# Reshaping a nanobody against 7,8-dihydroneopterin aldolase

The surface covered by this nanobody ran along one face of a helix, past the loop at its end, and across neighboring strands and loops. It belonged to 7,8-dihydroneopterin aldolase, a bacterial enzyme of folate synthesis. None of these nanobodies was made or assayed; every structure and every effect on binding was computed.

The target sequence: MTDKIIIQGLKTQCVIGDYEWERKRPQAVILNLELECDCKPAGLKDALEAGMVDYSQVTEKVLGFIETSSFHLIEALAEQVAHLCLNNFDIQGIRLRLSKPAALRATETVSVEIYRRKQ

The starting nanobody: QVQLVESGGGLVQPGGSLRLSCAASGFTVRNNLMYWVRQAPGKGPEWLSHMSRYLGITKYTDSVKGRFTISRDNAKNTLYLQMNSLKPDDTAVYYCVALDSEDPGLYYWGQGTQVTVSS

Predicted complex (target, then binder):
């Protein structure tokens, strides 16, 4: 069994996309994270100790990374966010969905959803 | 009520320096993604520099990197732009812009401050 911490609807801005106008101004992005980690120790203690996953610290780290990034592909941004989380927090896996406004008028948004495990 | 008030603009000779200030009210500068944007006559807006929420990670466009420095004073709830080695091409109206923390499509703009660089 794998517990998880869910961060839903994390909203921010970054430069993302390959069109020339996309390279010059920020666009809204929405991120949903599922962090696989053992929630029982923190739940039993009603406290976070060193080494336990703190969703506020995850949020701050992820926002700092996204808000200063300028990837061309949402797949690349998503991959790097997943690696950031796996490398900096004690989680066994991460599922994330990243959405940006579509560059083309035929759709409103484009999203990628990935799952990565700690190796 | 959110307000952003820029100050510190003026007329300066090439090679000079100016420090712009953006006093914020109705929200906390640390808790919001903050930008400096300039608009020269006949040109579109140029997103110059920004500071990420919480951790305060900074980024600059190439045209100002090394010459301009964004900073904030959380106790005064104020964003700054230190502009050094000013060039005539830096002549523009400079805006402080904040991203709404709850609606990433919503930006708050100040009224702007004029910077004029000429001999």

Numbering ran sequentially along each chain, without an antibody scheme. At the start, the nanobody's CDR2 loop lay against the target helix from Glu60 to Thr68, while CDR3 met the target's strands at Gln13 and Ala28. Between them, CDR1 touched the target's Glu67 and shared Pro26 with the framework residue Trp47. Every mutation was made in the nanobody, on the best design so far.

## Step 1: isoleucine 57 to threonine

Let us begin in CDR2, where Ile57 rested on Gly64 and Thr68 of the target helix. With threonine there, the nanobody was predicted to bind worse, and no reliable complex emerged. A glycine leaves a shallow hollow on a helix, which the smaller, more polar threonine probably covered less well.

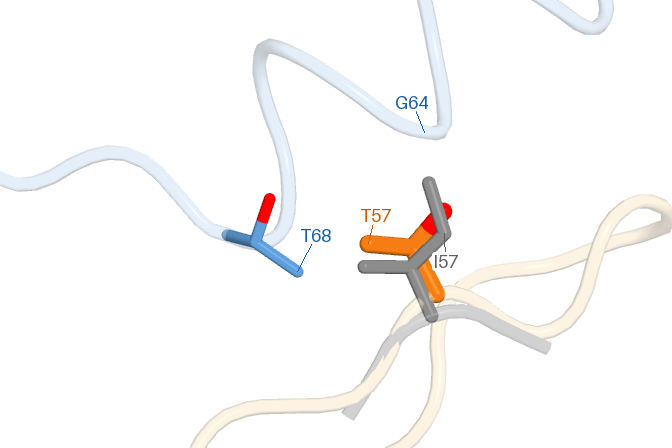
Isoleucine 57 to threonine beside the target's Gly64 and Thr68, with the old side chain gray, the new one orange and target residues blue. Each close-up shows one of several predicted models, with close polar atoms joined by dashes; the description keeps to bonds found in a majority of the models.

## Step 2: tyrosine 54 to threonine

Nearby in CDR2, Tyr54 lay against the target's Glu60 and Leu63. Threonine was expected to reduce affinity sharply, and the model could not place the nanobody with confidence. A short polar side chain may have been a poor partner for the leucine.

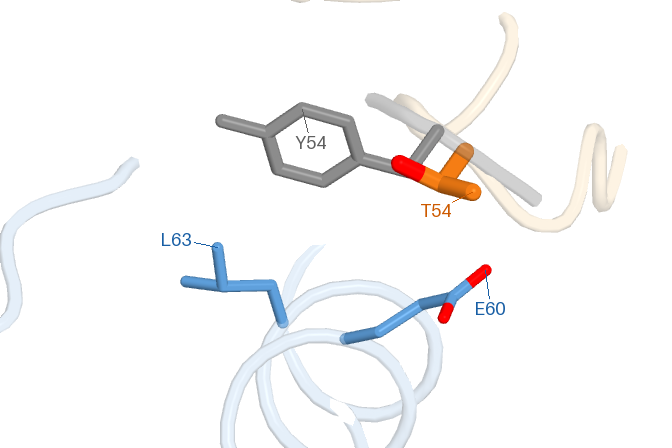
Tyrosine 54 to threonine, with the target's Glu60 and Leu63.

## Step 3: tyrosine 35 to phenylalanine, leucine 99 to tyrosine, proline 104 to phenylalanine

Tyr35 in CDR1 touched the target's Pro26. In CDR3, Leu99 leaned on the target's Gln13, while Pro104 hydrogen-bonded to that glutamine through its backbone and touched Ala28. The triple mutant was predicted to bind far worse, and its position on the target was uncertain. The added rings could have crowded the strands, but no mutation could be blamed individually.

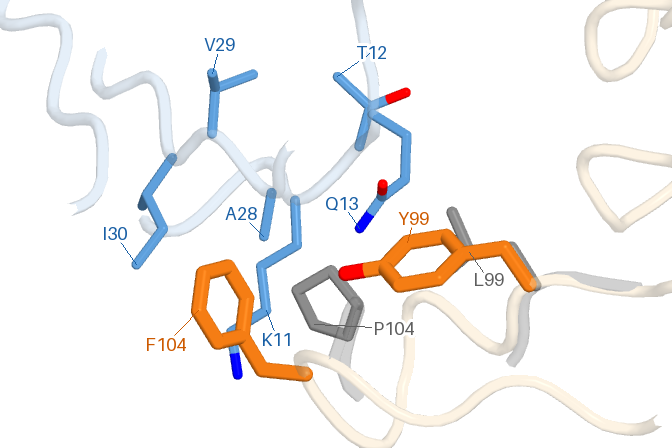
Proline 104 to phenylalanine and leucine 99 to tyrosine, near the target's Lys11 to Gln13 and Ala28 to Ile30.

## Step 4: proline 104 to valine

Here Pro104 changed alone, at its place beside the target's Gln13 and Ala28. Predicted binding stayed about the same, so proline was retained. Valine lost the backbone hydrogen bond but touched the target's Lys11, Thr12 and Ala28, and this compact nonpolar packing perhaps made up the difference.

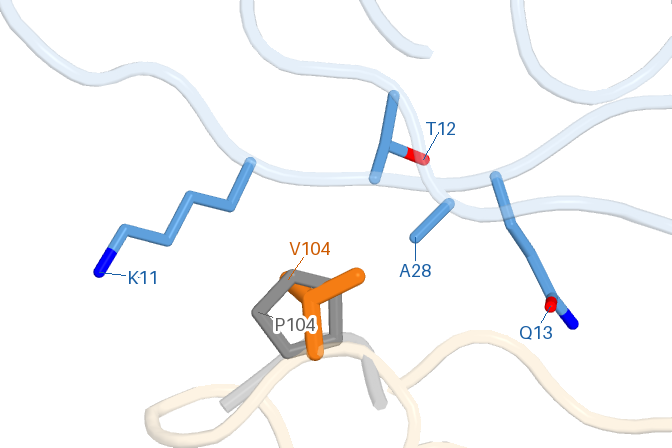
Proline 104 to valine, with the target's Lys11, Thr12, Gln13 and Ala28.

## Step 5: leucine 33 to tyrosine

Leu33 in CDR1 sat against the target's Glu67. The tyrosine variant was predicted to bind much worse and yielded no trustworthy pose. Its large, rigid ring probably lacked room between the target's helix and strand.

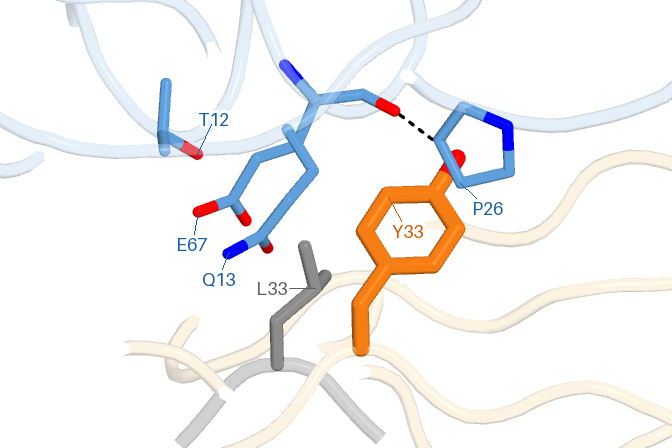
Leucine 33 to tyrosine, among the target's Thr12, Gln13, Pro26 and Glu67.

## Step 6: proline 104 to threonine

We return to Pro104, over the target's Gln13 and Ala28. A large drop in affinity was expected with threonine, and no convincing complex was found. Threonine is shaped much like the tolerated valine, so its hydroxyl was the likely liability on this patch.

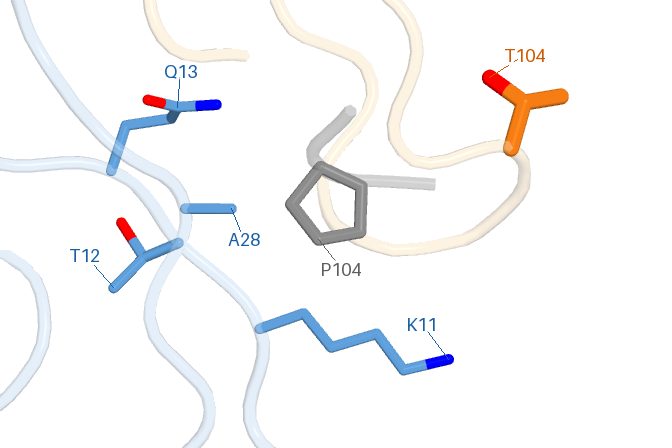
Proline 104 to threonine, overlaid on the earlier design's pose, with the target's Lys11, Thr12, Gln13 and Ala28.

## Step 7: tyrosine 54 to lysine

Lysine put a positive charge where Tyr54 had met the target's Glu60 and Leu63. This nanobody was predicted to bind far worse, with no dependable placement. A salt bridge to the glutamate was conceivable, but a flexible, charged chain apparently could not replace the ring's packing.

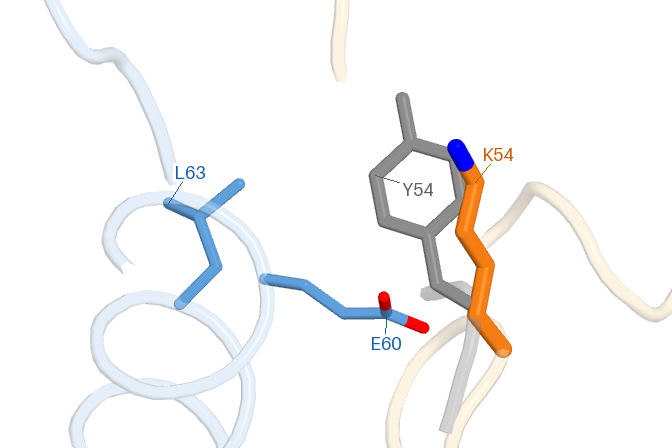
Tyrosine 54 to lysine, next to the target's Glu60 and Leu63.

## Step 8: tyrosine 35 to leucine

In CDR1, Tyr35 lay on the target's Pro26. Leucine was expected to reduce affinity greatly, and the binding geometry became uncertain. Aromatic rings stack well on proline, and leucine offered neither that flat face nor a hydroxyl, which may explain the loss.

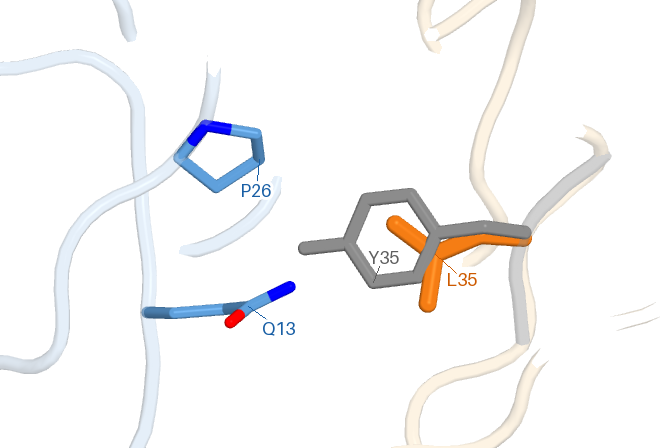
Tyrosine 35 to leucine, with the target's Gln13 and Pro26.

## Step 9: glycine 105 to tyrosine

Gly105 in CDR3 only grazed the target's Gln13. With tyrosine, the nanobody was predicted to bind better, and it became the best design so far. The new ring settled on the target's Ala28, and the nanobody's Tyr35 gained a hydrogen bond to Gln13. Alanine's small side chain probably left room for a ring, and replacing glycine may also have steadied the loop.

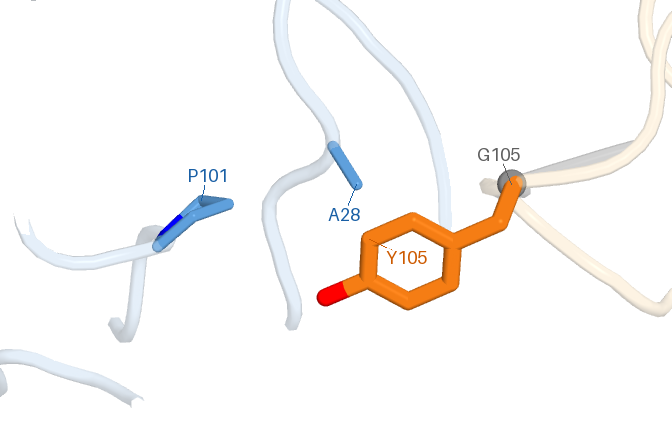
Glycine 105 to tyrosine, with the target's Ala28 and Pro101.

## Step 10: leucine 33 to methionine

In the design carrying Tyr105, Leu33 touched both Gln13 and Glu67 of the target. Methionine left predicted affinity essentially unchanged and was not kept. It retained only the Glu67 contact, while the nanobody's Tyr35 lost its bond to Gln13 and both Tyr35 and Trp47 came away from Pro26. Those losses did not explain the even outcome.

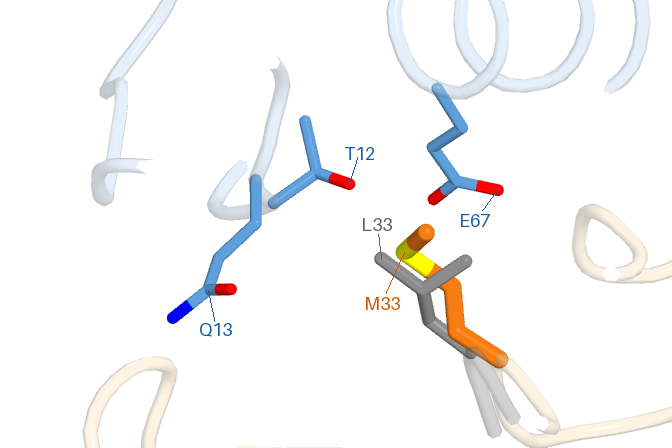
Leucine 33 to methionine, beside the target's Thr12, Gln13 and Glu67.

## Step 11: serine 52 to tyrosine, arginine 53 to asparagine, tyrosine 107 to histidine

Ser52 in CDR2 touched the target's Glu67. Its neighbor Arg53 formed a salt bridge and a backbone hydrogen bond with that glutamate, lay on Leu63, and hydrogen-bonded to the target's Thr12 and the backbone of Lys11. Tyr107 in CDR3 touched and hydrogen-bonded to the target's Gln13.

Together, the mutations were expected to reduce affinity severely, and no credible pose remained. Losing the arginine's reach and crowding position 52 were both plausible causes, which this step could not separate.

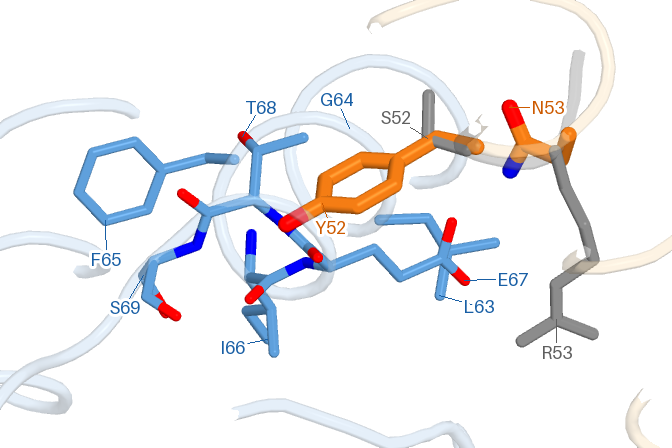
Serine 52 to tyrosine and arginine 53 to asparagine, overlaid on the earlier design's pose, along the target's Leu63 to Ser69.

## Step 12: arginine 30 to lysine, tyrosine 35 to isoleucine, tyrosine 107 to arginine

Arg30 in CDR1 made a salt bridge with the target's Glu60. Tyr35 and Tyr107 both hydrogen-bonded to the target's Gln13, and Tyr35 also covered Pro26. The combination was predicted to bind much worse and could not be positioned reliably. Given the leucine result, losing the ring at 35 was a reasonable suspect, though the other mutations may have contributed.

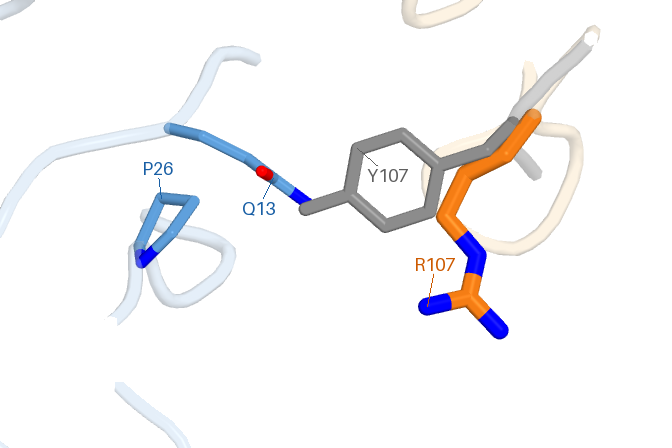
Tyrosine 107 to arginine, overlaid on the earlier design's pose, with the target's Gln13 and Pro26.

## Step 13: serine 52 to leucine

Now consider Ser52 alone, tucked against the target's Glu67. Leucine brought a steep fall in predicted affinity, with no well-defined complex. The serine probably sat too close to the helix for a bulky replacement to fit.

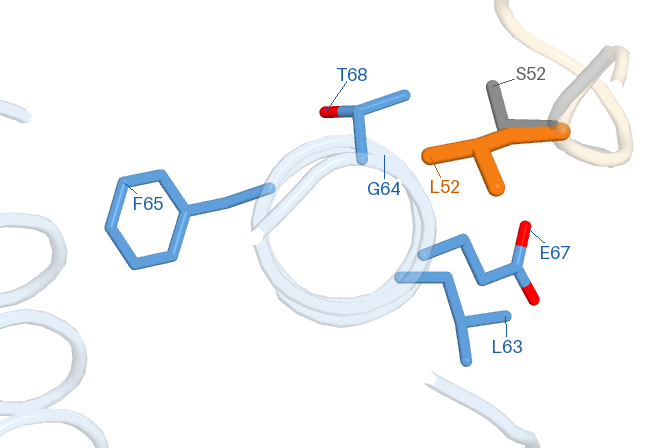
Serine 52 to leucine, overlaid on the earlier design's pose, near the target's Leu63, Gly64, Glu67 and Thr68.

## Step 14: tyrosine 54 to valine, glutamate 102 to lysine, tyrosine 107 to valine

Tyr54 rested on the target's Glu60 and Leu63, and Tyr107 bonded to its Gln13. Glu102 in CDR3 merely brushed the target's Lys11. The variant was predicted to bind about as well as the best design so far and was not carried forward.

Val54 kept only the Glu60 contact, Lys102 stayed peripheral, and Val107 hardly reached Gln13. Neither tyrosine was therefore indispensable in this combination, although gains and losses may have cancelled.

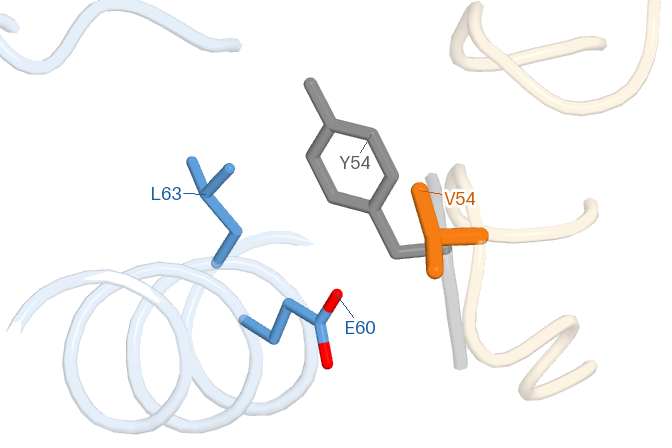
Tyrosine 54 to valine, with the target's Glu60 and Leu63.

## Step 15: tyrosine 54 to methionine

Methionine offered a flexible, nonpolar substitute for Tyr54 over the target's Glu60 and Leu63. It was expected to reduce affinity substantially, and the model settled on no secure pose. Nonpolar character alone thus seemed insufficient. The contacts did not reveal why valine had been tolerated, though its rigidity or its accompanying mutations might have mattered.

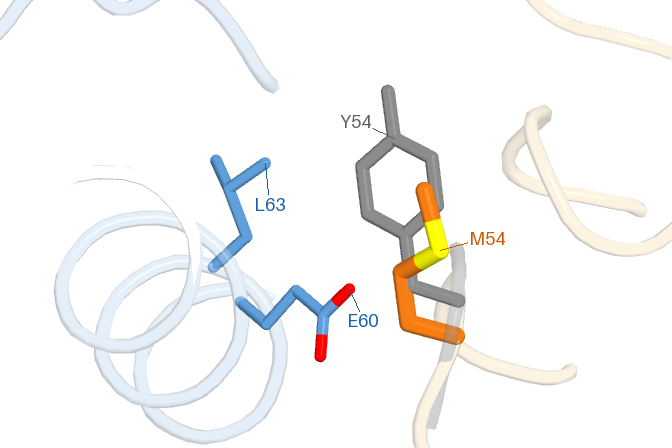
Tyrosine 54 to methionine, beside the target's Glu60 and Leu63.

## Step 16: histidine 50 to arginine

His50 in CDR2 hydrogen-bonded to the backbone of the target's Glu67, near the end of the helix. Arginine was expected to enhance affinity, and it joined Tyr105 in the best design so far.

Arg50 kept that bond, lay against the target's Thr68, and added hydrogen bonds to Ser70 and the backbone of Ser69. The nanobody's Lys59 gave up its bonds to Thr68 and Ser70, while Ser52 gained contact with Gly64. The end of a helix exposes carbonyl oxygens, which probably suited a long, positively charged hydrogen-bond donor.

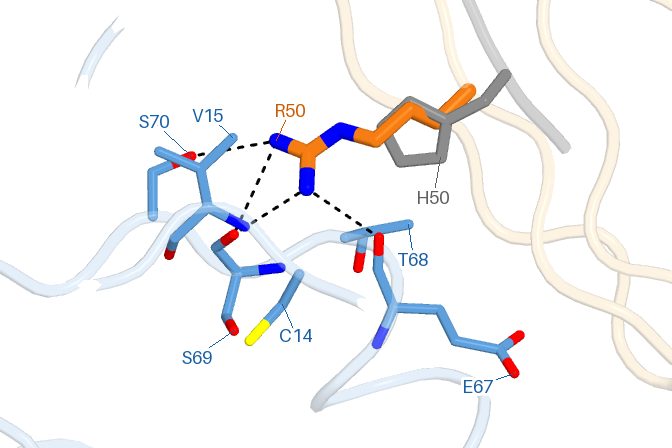
Histidine 50 to arginine, with the target's Cys14, Val15 and Glu67 to Ser70.

## Step 17: leucine 55 to valine, leucine 99 to alanine, tyrosine 107 to asparagine

Leu55 in CDR2 touched the target's Glu60 and Lys61. Leu99 lay on the target's Thr12 and Gln13, and Tyr107 both touched and hydrogen-bonded to Gln13. With these smaller side chains the nanobody was predicted to bind better, and all were carried forward.

Val55 and Ala99 only skimmed the target, Asn107 preserved the hydrogen bond to Gln13, and the nanobody's Ser52 left Gly64. Reduced crowding may have helped, but the contacts did not account for the gain, and no single mutation could claim it.

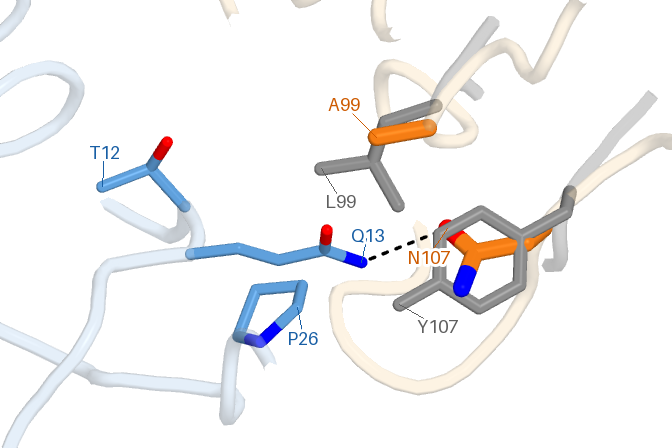
Tyrosine 107 to asparagine and leucine 99 to alanine, with the target's Thr12, Gln13 and Pro26.

## Step 18: leucine 33 to isoleucine

Leu33 still spanned the target's Gln13 and Glu67. Its isomer made no appreciable difference to predicted binding, so leucine stayed. Ile33 touched the same residues, although the nanobody's Arg53 lost its hydrogen bond to the target's Thr12. As with methionine, a nonpolar side chain of similar size seemed adequate.

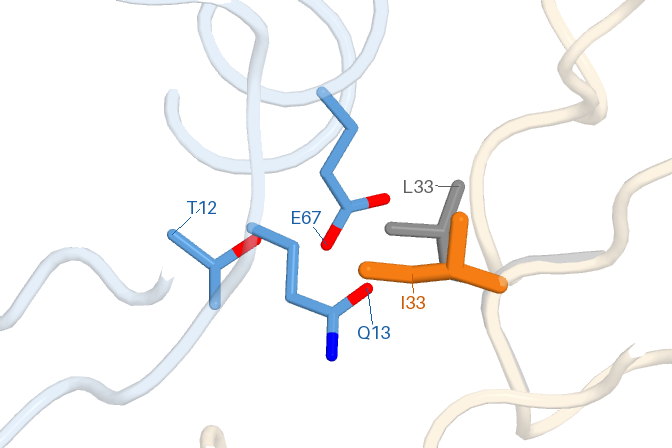
Leucine 33 to isoleucine, with the target's Thr12, Gln13 and Glu67.

## Step 19: serine 52 to threonine, arginine 53 to glycine, valine 55 to alanine

In CDR2, Ser52 touched the target's Glu67, Arg53 linked Glu67 and Leu63 to Lys11 and Thr12, and Val55 lightly met Glu60. This variant was predicted to bind far worse, leaving no believable complex. Removing the arginine side chain was the likeliest cause, although it was never changed alone.

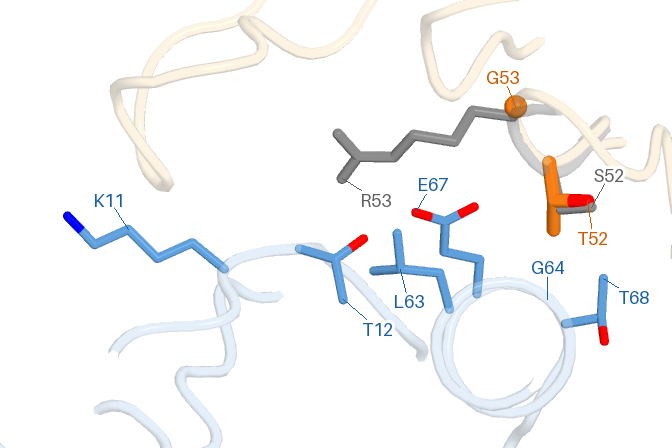
Arginine 53 to glycine and serine 52 to threonine, overlaid on the earlier design's pose, with the target's Lys11, Thr12, Leu63, Gly64, Glu67 and Thr68.

## The resulting design

The best design overall came from step 17 and carried Arg50, Val55, Ala99, Tyr105 and Asn107. It was predicted to bind far better than the starting nanobody, with a confidently modelled interface.

Its sequence: QVQLVESGGGLVQPGGSLRLSCAASGFTVRNNLMYWVRQAPGKGPEWLSRMSRYVGITKYTDSVKGRFTISRDNAKNTLYLQMNSLKPDDTAVYYCVAADSEDPYLNYWGQGTQVTVSS

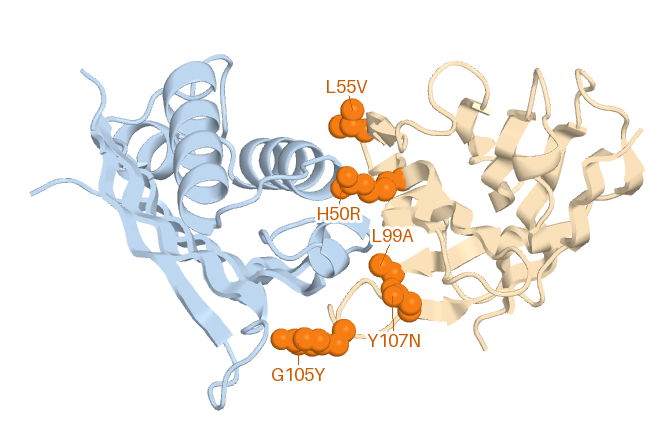
The whole final complex, with the target pale blue, the nanobody pale orange and side chains that differ from the start as orange spheres.

## What this target wanted from a binder

Along the helix, the predictions favored arginine at nanobody position 50, bonding to the target's Glu67, Ser69 and Ser70. They also favored keeping Arg53 between the target's Glu67 and its strand at Lys11 and Thr12, though that evidence came from combined mutations. Around these arginines, the preferred residues were a small serine at 52, isoleucine at 57 over the target's Gly64 and Thr68, and tyrosine at 54 over Glu60 and Leu63.

Across the strands and loops, the predictions favored Tyr35 against the target's Pro26 and Gln13, Tyr105 on Ala28, and a compact nonpolar residue at 104. Position 33 suited a medium-sized nonpolar side chain. Smaller residues at 55, 99 and 107 were favored as a group, with the hydrogen bond from 107 to the target's Gln13 preserved.

The changes to avoid, by these predictions, were extra bulk at 33 or 52, threonine at 57 or 104, leucine at 35, and threonine, lysine or methionine at 54.